# Designing a minibinder for LptA

The starting design is a 66-residue minibinder that sits against LptA, the lipopolysaccharide export system protein. Every structure and binding outcome here comes from computation, not experiment.

Target sequence: MTNKLTKILIIPSLMLAFSASAAEPAAQPPANQISISADRQEGQLKENVGIFEKNVEIVHGNRKITADRLEVHKREDLGDNKQLLIATGSPAYFEEKQDDGTVMSASANEVRYDVAKRFLTLVGDAEVAQAGQKINAKSITYDMQQQLISAEKDENSTDRVHTILVPVEANIKEKTGNEGQP

Starting design: DDDDEDEKREKKYRSAASEVLGDDIDVTVEGNTTTVQRKSENISDEQEAKLWSAIYEIAIAYNELQ

Predicted complex (target, then binder):
């Protein structure tokens, strides 16, 4: 006889892990797909701006933006996907998984993303993090094609931050082995 | 009723997105989420960027559904 302990416990698995909802897809980035969620949207034709507000999220492949408000600006030299995205929030966020497997994330009160140039401008409590390194400033620009980061403070322009062009691991050995020459 | 609204938005948004992506796309609207997908799996960098441009067109198209 089992005994008294039936109140089991049961809960075991509750773990729901079952969250059966899981369908976590084959986890492949849907590069041929983009989705946008927001509680409200509006178009301003004279300004060439599309606006999404409240609980904004865009997901496309390896990139994700979240914000309280997102403006999508059509530029005069259209035709080549020259959109400029301006996300604002407390904070607004951008993430991108890089080819080397690292994840770059950026946040600020305002995040501007130039899609064609892959260029981020962050203003207000700006932070960029990648590969275990983190940079904070009042404003940061990040050229993701060149992997160059520049940060500026509002005092006299001493603004400069580390330029991240090469993975640190390539230098772990400290190249002290002057053998590194080609 | 809600299905009717989603269906109207899907039709309008598909027309708007096809201005930049062509007609080989699917657009789905479910509540507050709109998804645009190209039917072709072969995506170049340029075609990927056009998916972002479709978001602008969708925002503008909503304005016309009033």
């Amino acid at each position: 006889m089992t005994n008294k302990l039936t109140k089991i416990l049961i809960i075991p698995s509750l773990m729901l892990a079952f969250s059966a909802s899981a369908a976590e897809p084959a986890a492949q980035p849907p590069a041929n797909q983009i989705s946008i969620s927001a509680d409200r949207q509006e178009g301003q034709l004279k300004e060439n701006v599309g606006i999404f507000e409240k609980n904004v999220e865009i997901v496309h492949g390896n990139r994700k933006i979240t914000a309280d408000r997102l403006e999508v600006h059509k530029r005069e030299d259209l035709g080549d996907n020259k959109q400029l995205l301006i996300a604002t929030g407390s904070p607004a966020y951008f993430e991108e998984k890089q080819d080397d497997g690292t994840v770059m994330s950026a946040s600020a009160n305002e995040v501007r993303y130039d899609v064609a140039k892959r260029f981020l401008t962050l203003v207000g409590d700006a932070e960029v993090a990648q590969a275990g390194q983190k940079i904070n400033a009042k404003s940061i620009t990040y050229d993701m094609q060149q992997q160059l980061i520049s940060a500026e403070k509002d005092e006299n322009s001493t603004d400069r931050v580390h330029t991240i062009l090469v993975p640190v691991e390539a230098n772990i050995k400290e190249k002290t082995g002057n053998e590194g020459q080609p | 009723d809600d299905d009717d609204e989603d269906e109207k938005r899907e039709k309008k948004y598909r027309s708007a997105a096809s201005e930049v992506l062509g007609d080989d796309i699917d657009v789905t609207v479910e509540g507050n989420t709109t998804t645009v997908q190209r039917k072709s799996e072969n995506i170049s960098d340029e075609q990927e960027a056009k998916l972002w441009s479709a978001i602008y067109e969708i925002a503008i198209a909503y304005n016309e559904l009033q």

The binder's second strand pairs with an LptA strand, making backbone hydrogen bonds to target N32, I34 and A38. Its second helix lies alongside, against target residues including I34, F52 and L85. Edits always refer to the binder, and each design is compared with the parent, the best design so far.

## The second helix and its surroundings

Can I make I43T+Y56N+A59G without losing binding?

Result: No, binding is predicted to drop. Binder Y56 lies against target N48, V49, V72 and K74, whereas asparagine hydrogen-bonds to the backbone of N48 and V72 but covers less surface. Glycine at 59 loosens the contact with target G50 and F52, and threonine at 43 loses target N32. Reduced packing may explain the drop, though no single edit can be blamed.

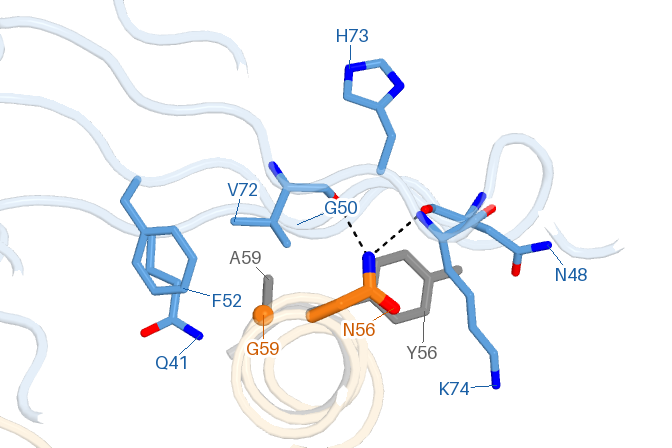
Y56N and A59G near target N48, G50, F52 and V72, with old side chains gray, new ones orange and target residues blue. These views use one predicted model apiece and draw its polar contacts as dashes; the text counts only contacts that most of the models share.

Judge the A49G variant: does binding to LptA drop?

Result: No, it is predicted to hold steady. Binder A49 only grazes target N81 and V115, and glycine stays similarly peripheral, so the methyl group seems to contribute little.

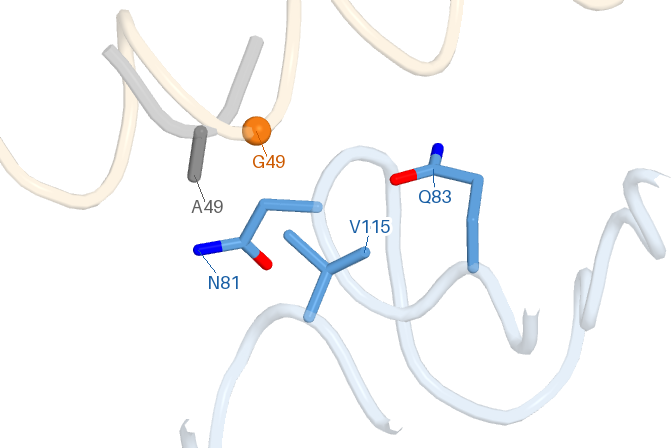
A49G near target N81, Q83 and V115.

Does Y13L+A49G+L51F make this a weaker binder?

Result: Yes, a weaker one in the prediction. Phenylalanine at 51 meets the same target residues as leucine (N32, I34 and H60), but binder W52 loses its contact and hydrogen bond with H60. Position 13 gives up a faint touch on target Q41. Since A49G alone is neutral, suspicion falls on the other two edits.

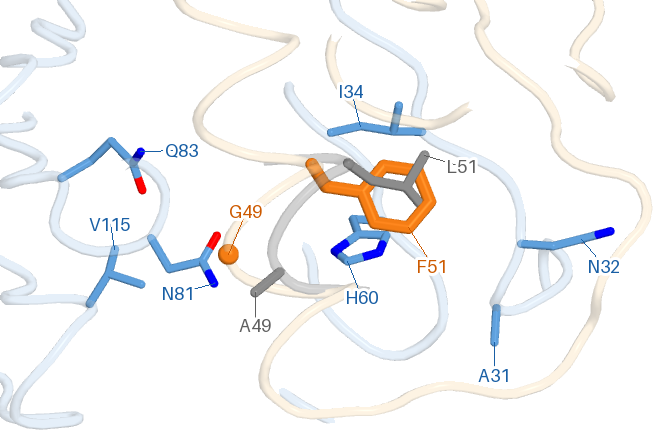
L51F and A49G near target N32, I34, H60 and N81.

Is binding gained or reduced with Y13E+E41P+I60M?

Result: Gained, by prediction, and this design becomes the parent. Binder E13 hydrogen-bonds to target Q41, which tyrosine only brushed. Flexible M60 reaches target G43 and Q44 as well as isoleucine's partner L45, and binder A59 gains a backbone hydrogen bond with G43. Position 41 still hardly meets the target. Binder W52 loses target H60 here too, so that loss need not be decisive. The credit belongs to the edits as a set.

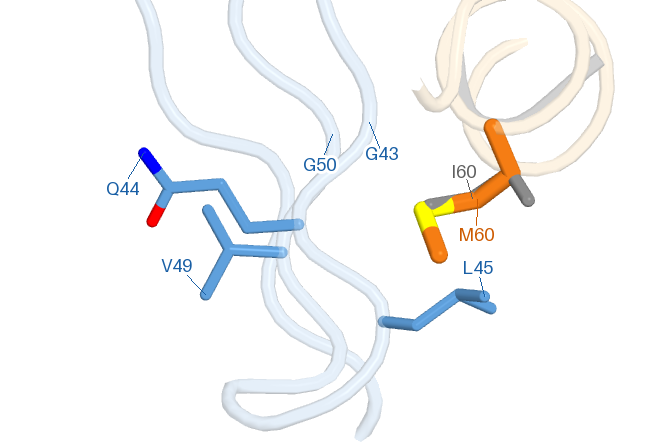
I60M near target G43, Q44 and L45.

Can I make D45W+A49Y+W52L and keep the binding?

Result: No, the modelled binding falls. Tryptophan at 45 rests on target R118 but cannot keep aspartate's salt bridge. Leucine at 52 retains target I34, L85 and V115 and picks up H60, but loses I58 and Q83. Tyrosine at 49 adds target V115. The lost charge pair and the smaller side chain at 52 are both plausible causes.

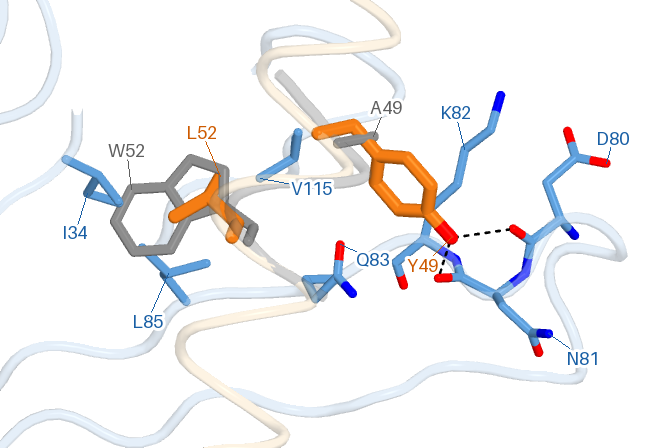
W52L and A49Y near target I34, N81, L85 and V115.

Judge A49H: does binding drop?

Result: No, it is expected to stay about level. Histidine keeps alanine's contact with target N81 and adds A116. With glycine also tolerated, this position appears to matter little.

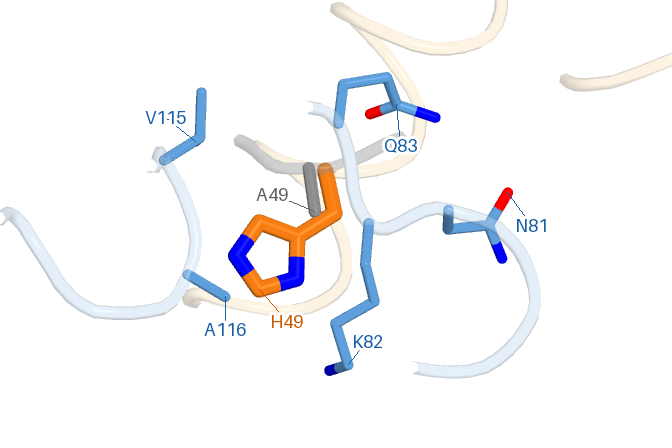
A49H near target N81, V115 and A116.

## Along the paired strands

Does N32E weaken the binder?

Result: No, predicted binding is essentially unchanged. Binder N32 hydrogen-bonds to target D39, and glutamate trades that bond for a nearby like charge. The backbone hydrogen bond with target A38 survives, which may be why the swap is tolerated.

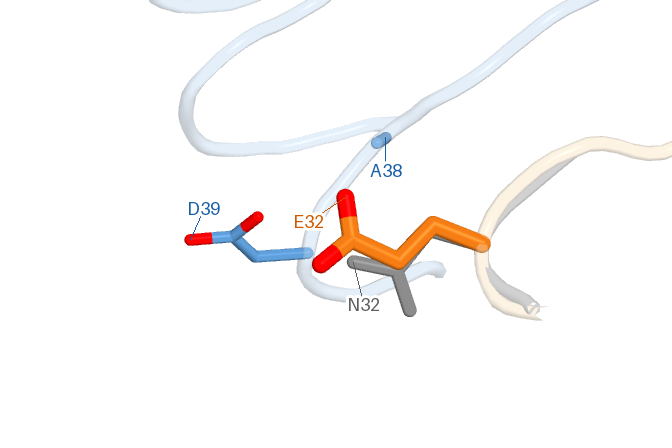
N32E near target A38 and D39.

Is binding gained or reduced with L51Y?

Result: Reduced, as modelled. Binder L51 packs against target N32 and I34. Tyrosine keeps both, adds H60 and hydrogen-bonds to the backbone of N32, but binder S40 loses its own bond to that target residue. A bulky ring may fit poorly beside the strand pairing, despite its extra contacts.

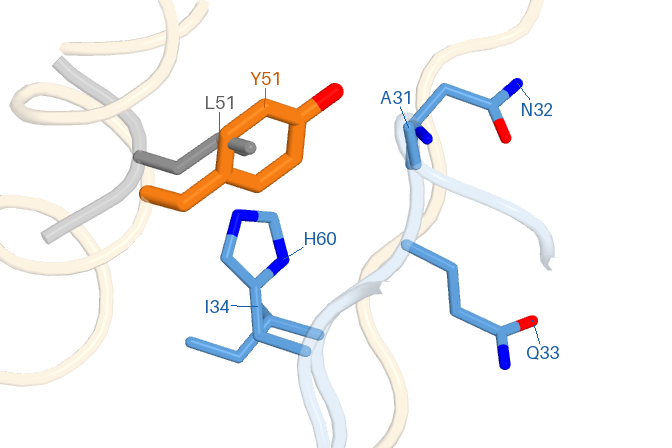
L51Y near target N32, I34 and H60.

Can I make E13I+T33V+L51I without sacrificing binding?

Result: No, predicted binding falls sharply, and no reliable bound arrangement emerges. Isoleucine and valine cannot make the side-chain hydrogen bonds that binder E13 and T33 form with target Q41 and S37. Isoleucine at 51 also branches closer to the backbone than leucine, which could disturb the fit against target I34. These effects cannot be separated.

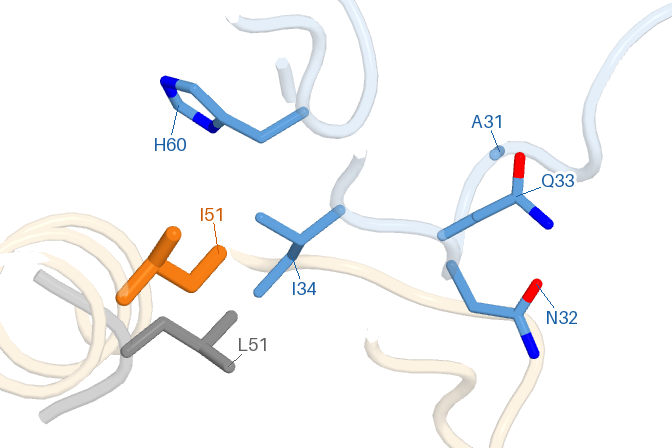
L51I near target N32, I34 and H60.

## The helix face and its flanking loops

Judge V36I+I43F+M60R: does binding drop?

Result: Yes, steeply in the prediction. Isoleucine at 36 keeps its backbone bond with target I34 and adds packing there, while phenylalanine at 43 reaches target N32 as well as A31. However, binder L51 loses target N32, and arginine at 60 keeps only L45 of methionine's three partners. A charge may suit that patch poorly, but the contacts do not fully explain so large a fall.

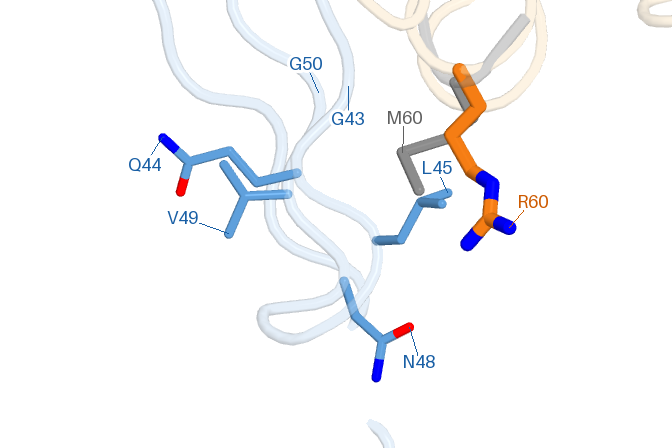
M60R near target G43, Q44 and L45.

Does L51K make this a weaker binder?

Result: Yes, far weaker by prediction, with no dependable placement on LptA. This lone edit puts a charged side chain where leucine meets target N32 and hydrophobic I34. Together with L51Y, it suggests that the site needs a nonpolar side chain of modest size.

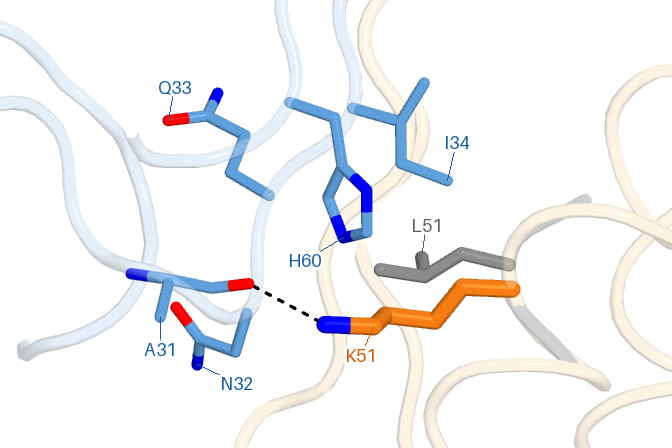
L51K near target N32, I34 and H60.

Is binding gained or reduced with P41R+A59V+M60N?

Result: Greatly reduced in the model, which cannot settle on a bound structure. In the parent, binder A59 sits against target G50 and F52 while its backbone bonds to G43, so valine may be too bulky. Asparagine is shorter and more polar than M60 and may cover target L45 poorly. Binder P41 has little contact to lose, though replacing it could alter its loop.

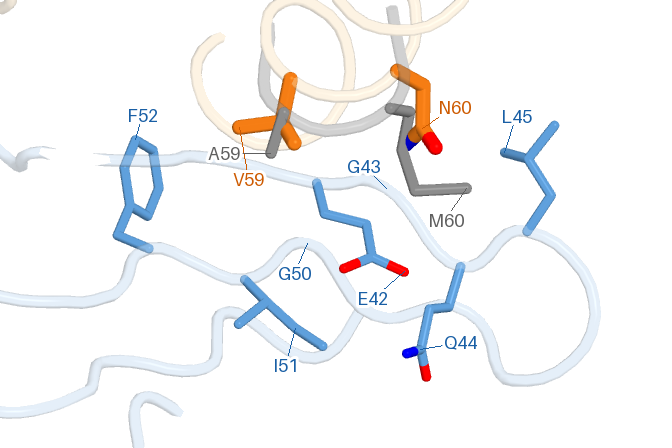
A59V and M60N near target G43, L45, G50 and F52.

Can I make N63I without losing binding?

Result: Yes, binding is expected to hold. Asparagine and isoleucine both touch target G43 and L45, so this loop position seems indifferent to the change in polarity.

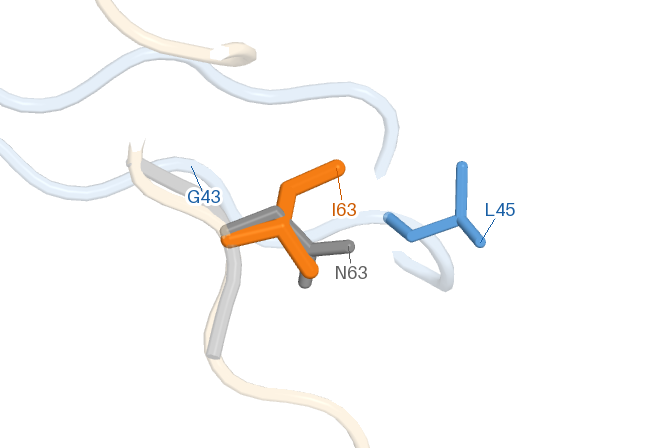
N63I near target G43 and L45.

## The hydrophobic patch and its rim

Judge N32V+Q37R+I55Q: does binding drop?

Result: Yes, predicted binding drops heavily, leaving no trustworthy pose. Binder I55 lies among target I34, I36 and F52, a nonpolar setting that offers little to glutamine's amide. Valine at 32 cannot hydrogen-bond to target D39, although N32E loses that bond harmlessly. Arginine at 37 brings a charge where glutamine met target Q33. I55Q is a likely cause, but is not tested alone.

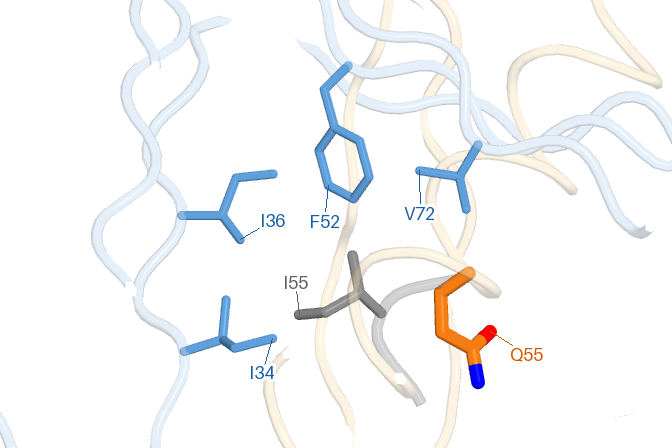
I55Q, laid onto the parent's pose, near target I34, I36, F52 and V72.

Does W52F weaken the binder?

Result: No, it is predicted to strengthen it, and this design becomes the parent. Phenylalanine keeps tryptophan's contacts with target I34, I58, L85 and V115, gives up Q83, and adds H60 and Y113. Binder I55 now reaches target I58 too. The smaller ring probably seats better in this pocket, while still reaching target I58, which leucine missed.

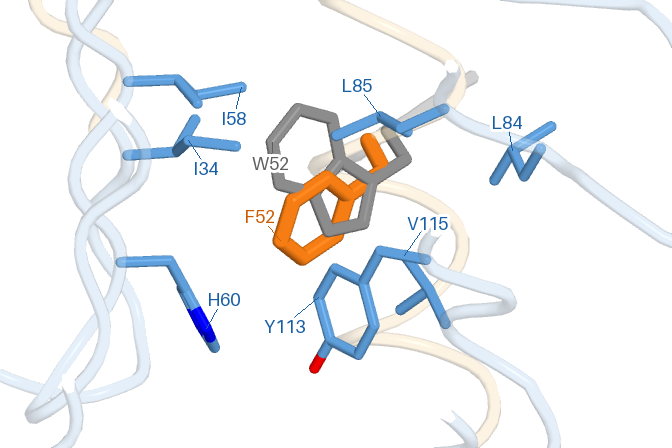
W52F near target I34, I58, H60, L85, Y113 and V115.

Is binding gained or reduced with I58A?

Result: Much reduced in the prediction, with no convincing complex. Binder I58 only skims target Q41, so its interface contacts do not explain this. It may support the binder's own fold instead.

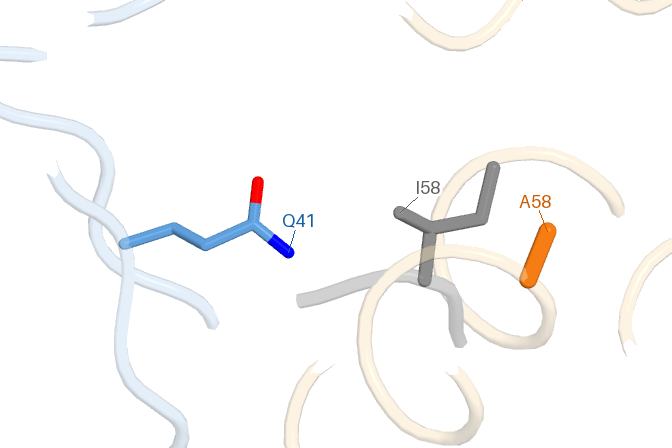
I58A near target Q41.

## What LptA wants from a binder

The best design overall carries Y13E+E41P+I60M+W52F and is predicted to bind better than the start, with a confidently modelled interface.

Final design: DDDDEDEKREKKERSAASEVLGDDIDVTVEGNTTTVQRKSPNISDEQEAKLFSAIYEIAMAYNELQ

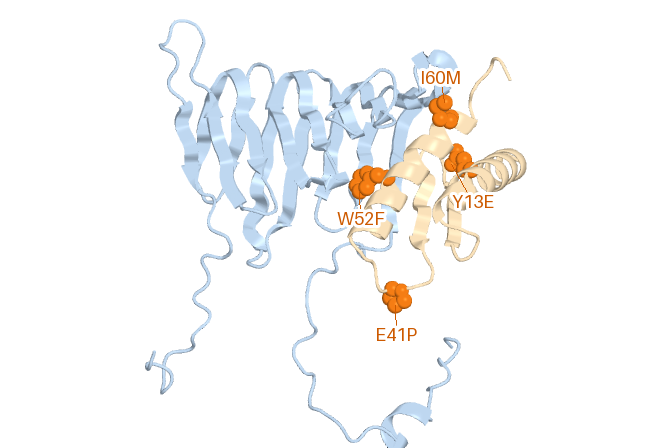
The final complex, with LptA pale blue, the binder pale orange and side chains that differ from the start as orange spheres.

The predicted interface rests on backbone pairing by binder positions 32 to 38, backed by a largely nonpolar helix face. Single edits give the firmest guidance: the predictions favor phenylalanine over tryptophan at binder 52, leucine at 51 and isoleucine at 58.

Combined edits suggest, less firmly, keeping binder I55 among the target's hydrophobic residues, Y56 for broad coverage, small A59 against target G50, and M60 by target L45. At the rim, the favored design pairs binder E13 with target Q41, T33 with target S37, and D45 and E48 with target R118. Binder positions 32, 49 and 63 tolerate the single edits tried.

The predictions argue against a charge or an aromatic ring at binder 51, against trimming 58, and, more tentatively, against polar side chains at 55 and 60. Extra contacts alone do not ensure better predicted binding.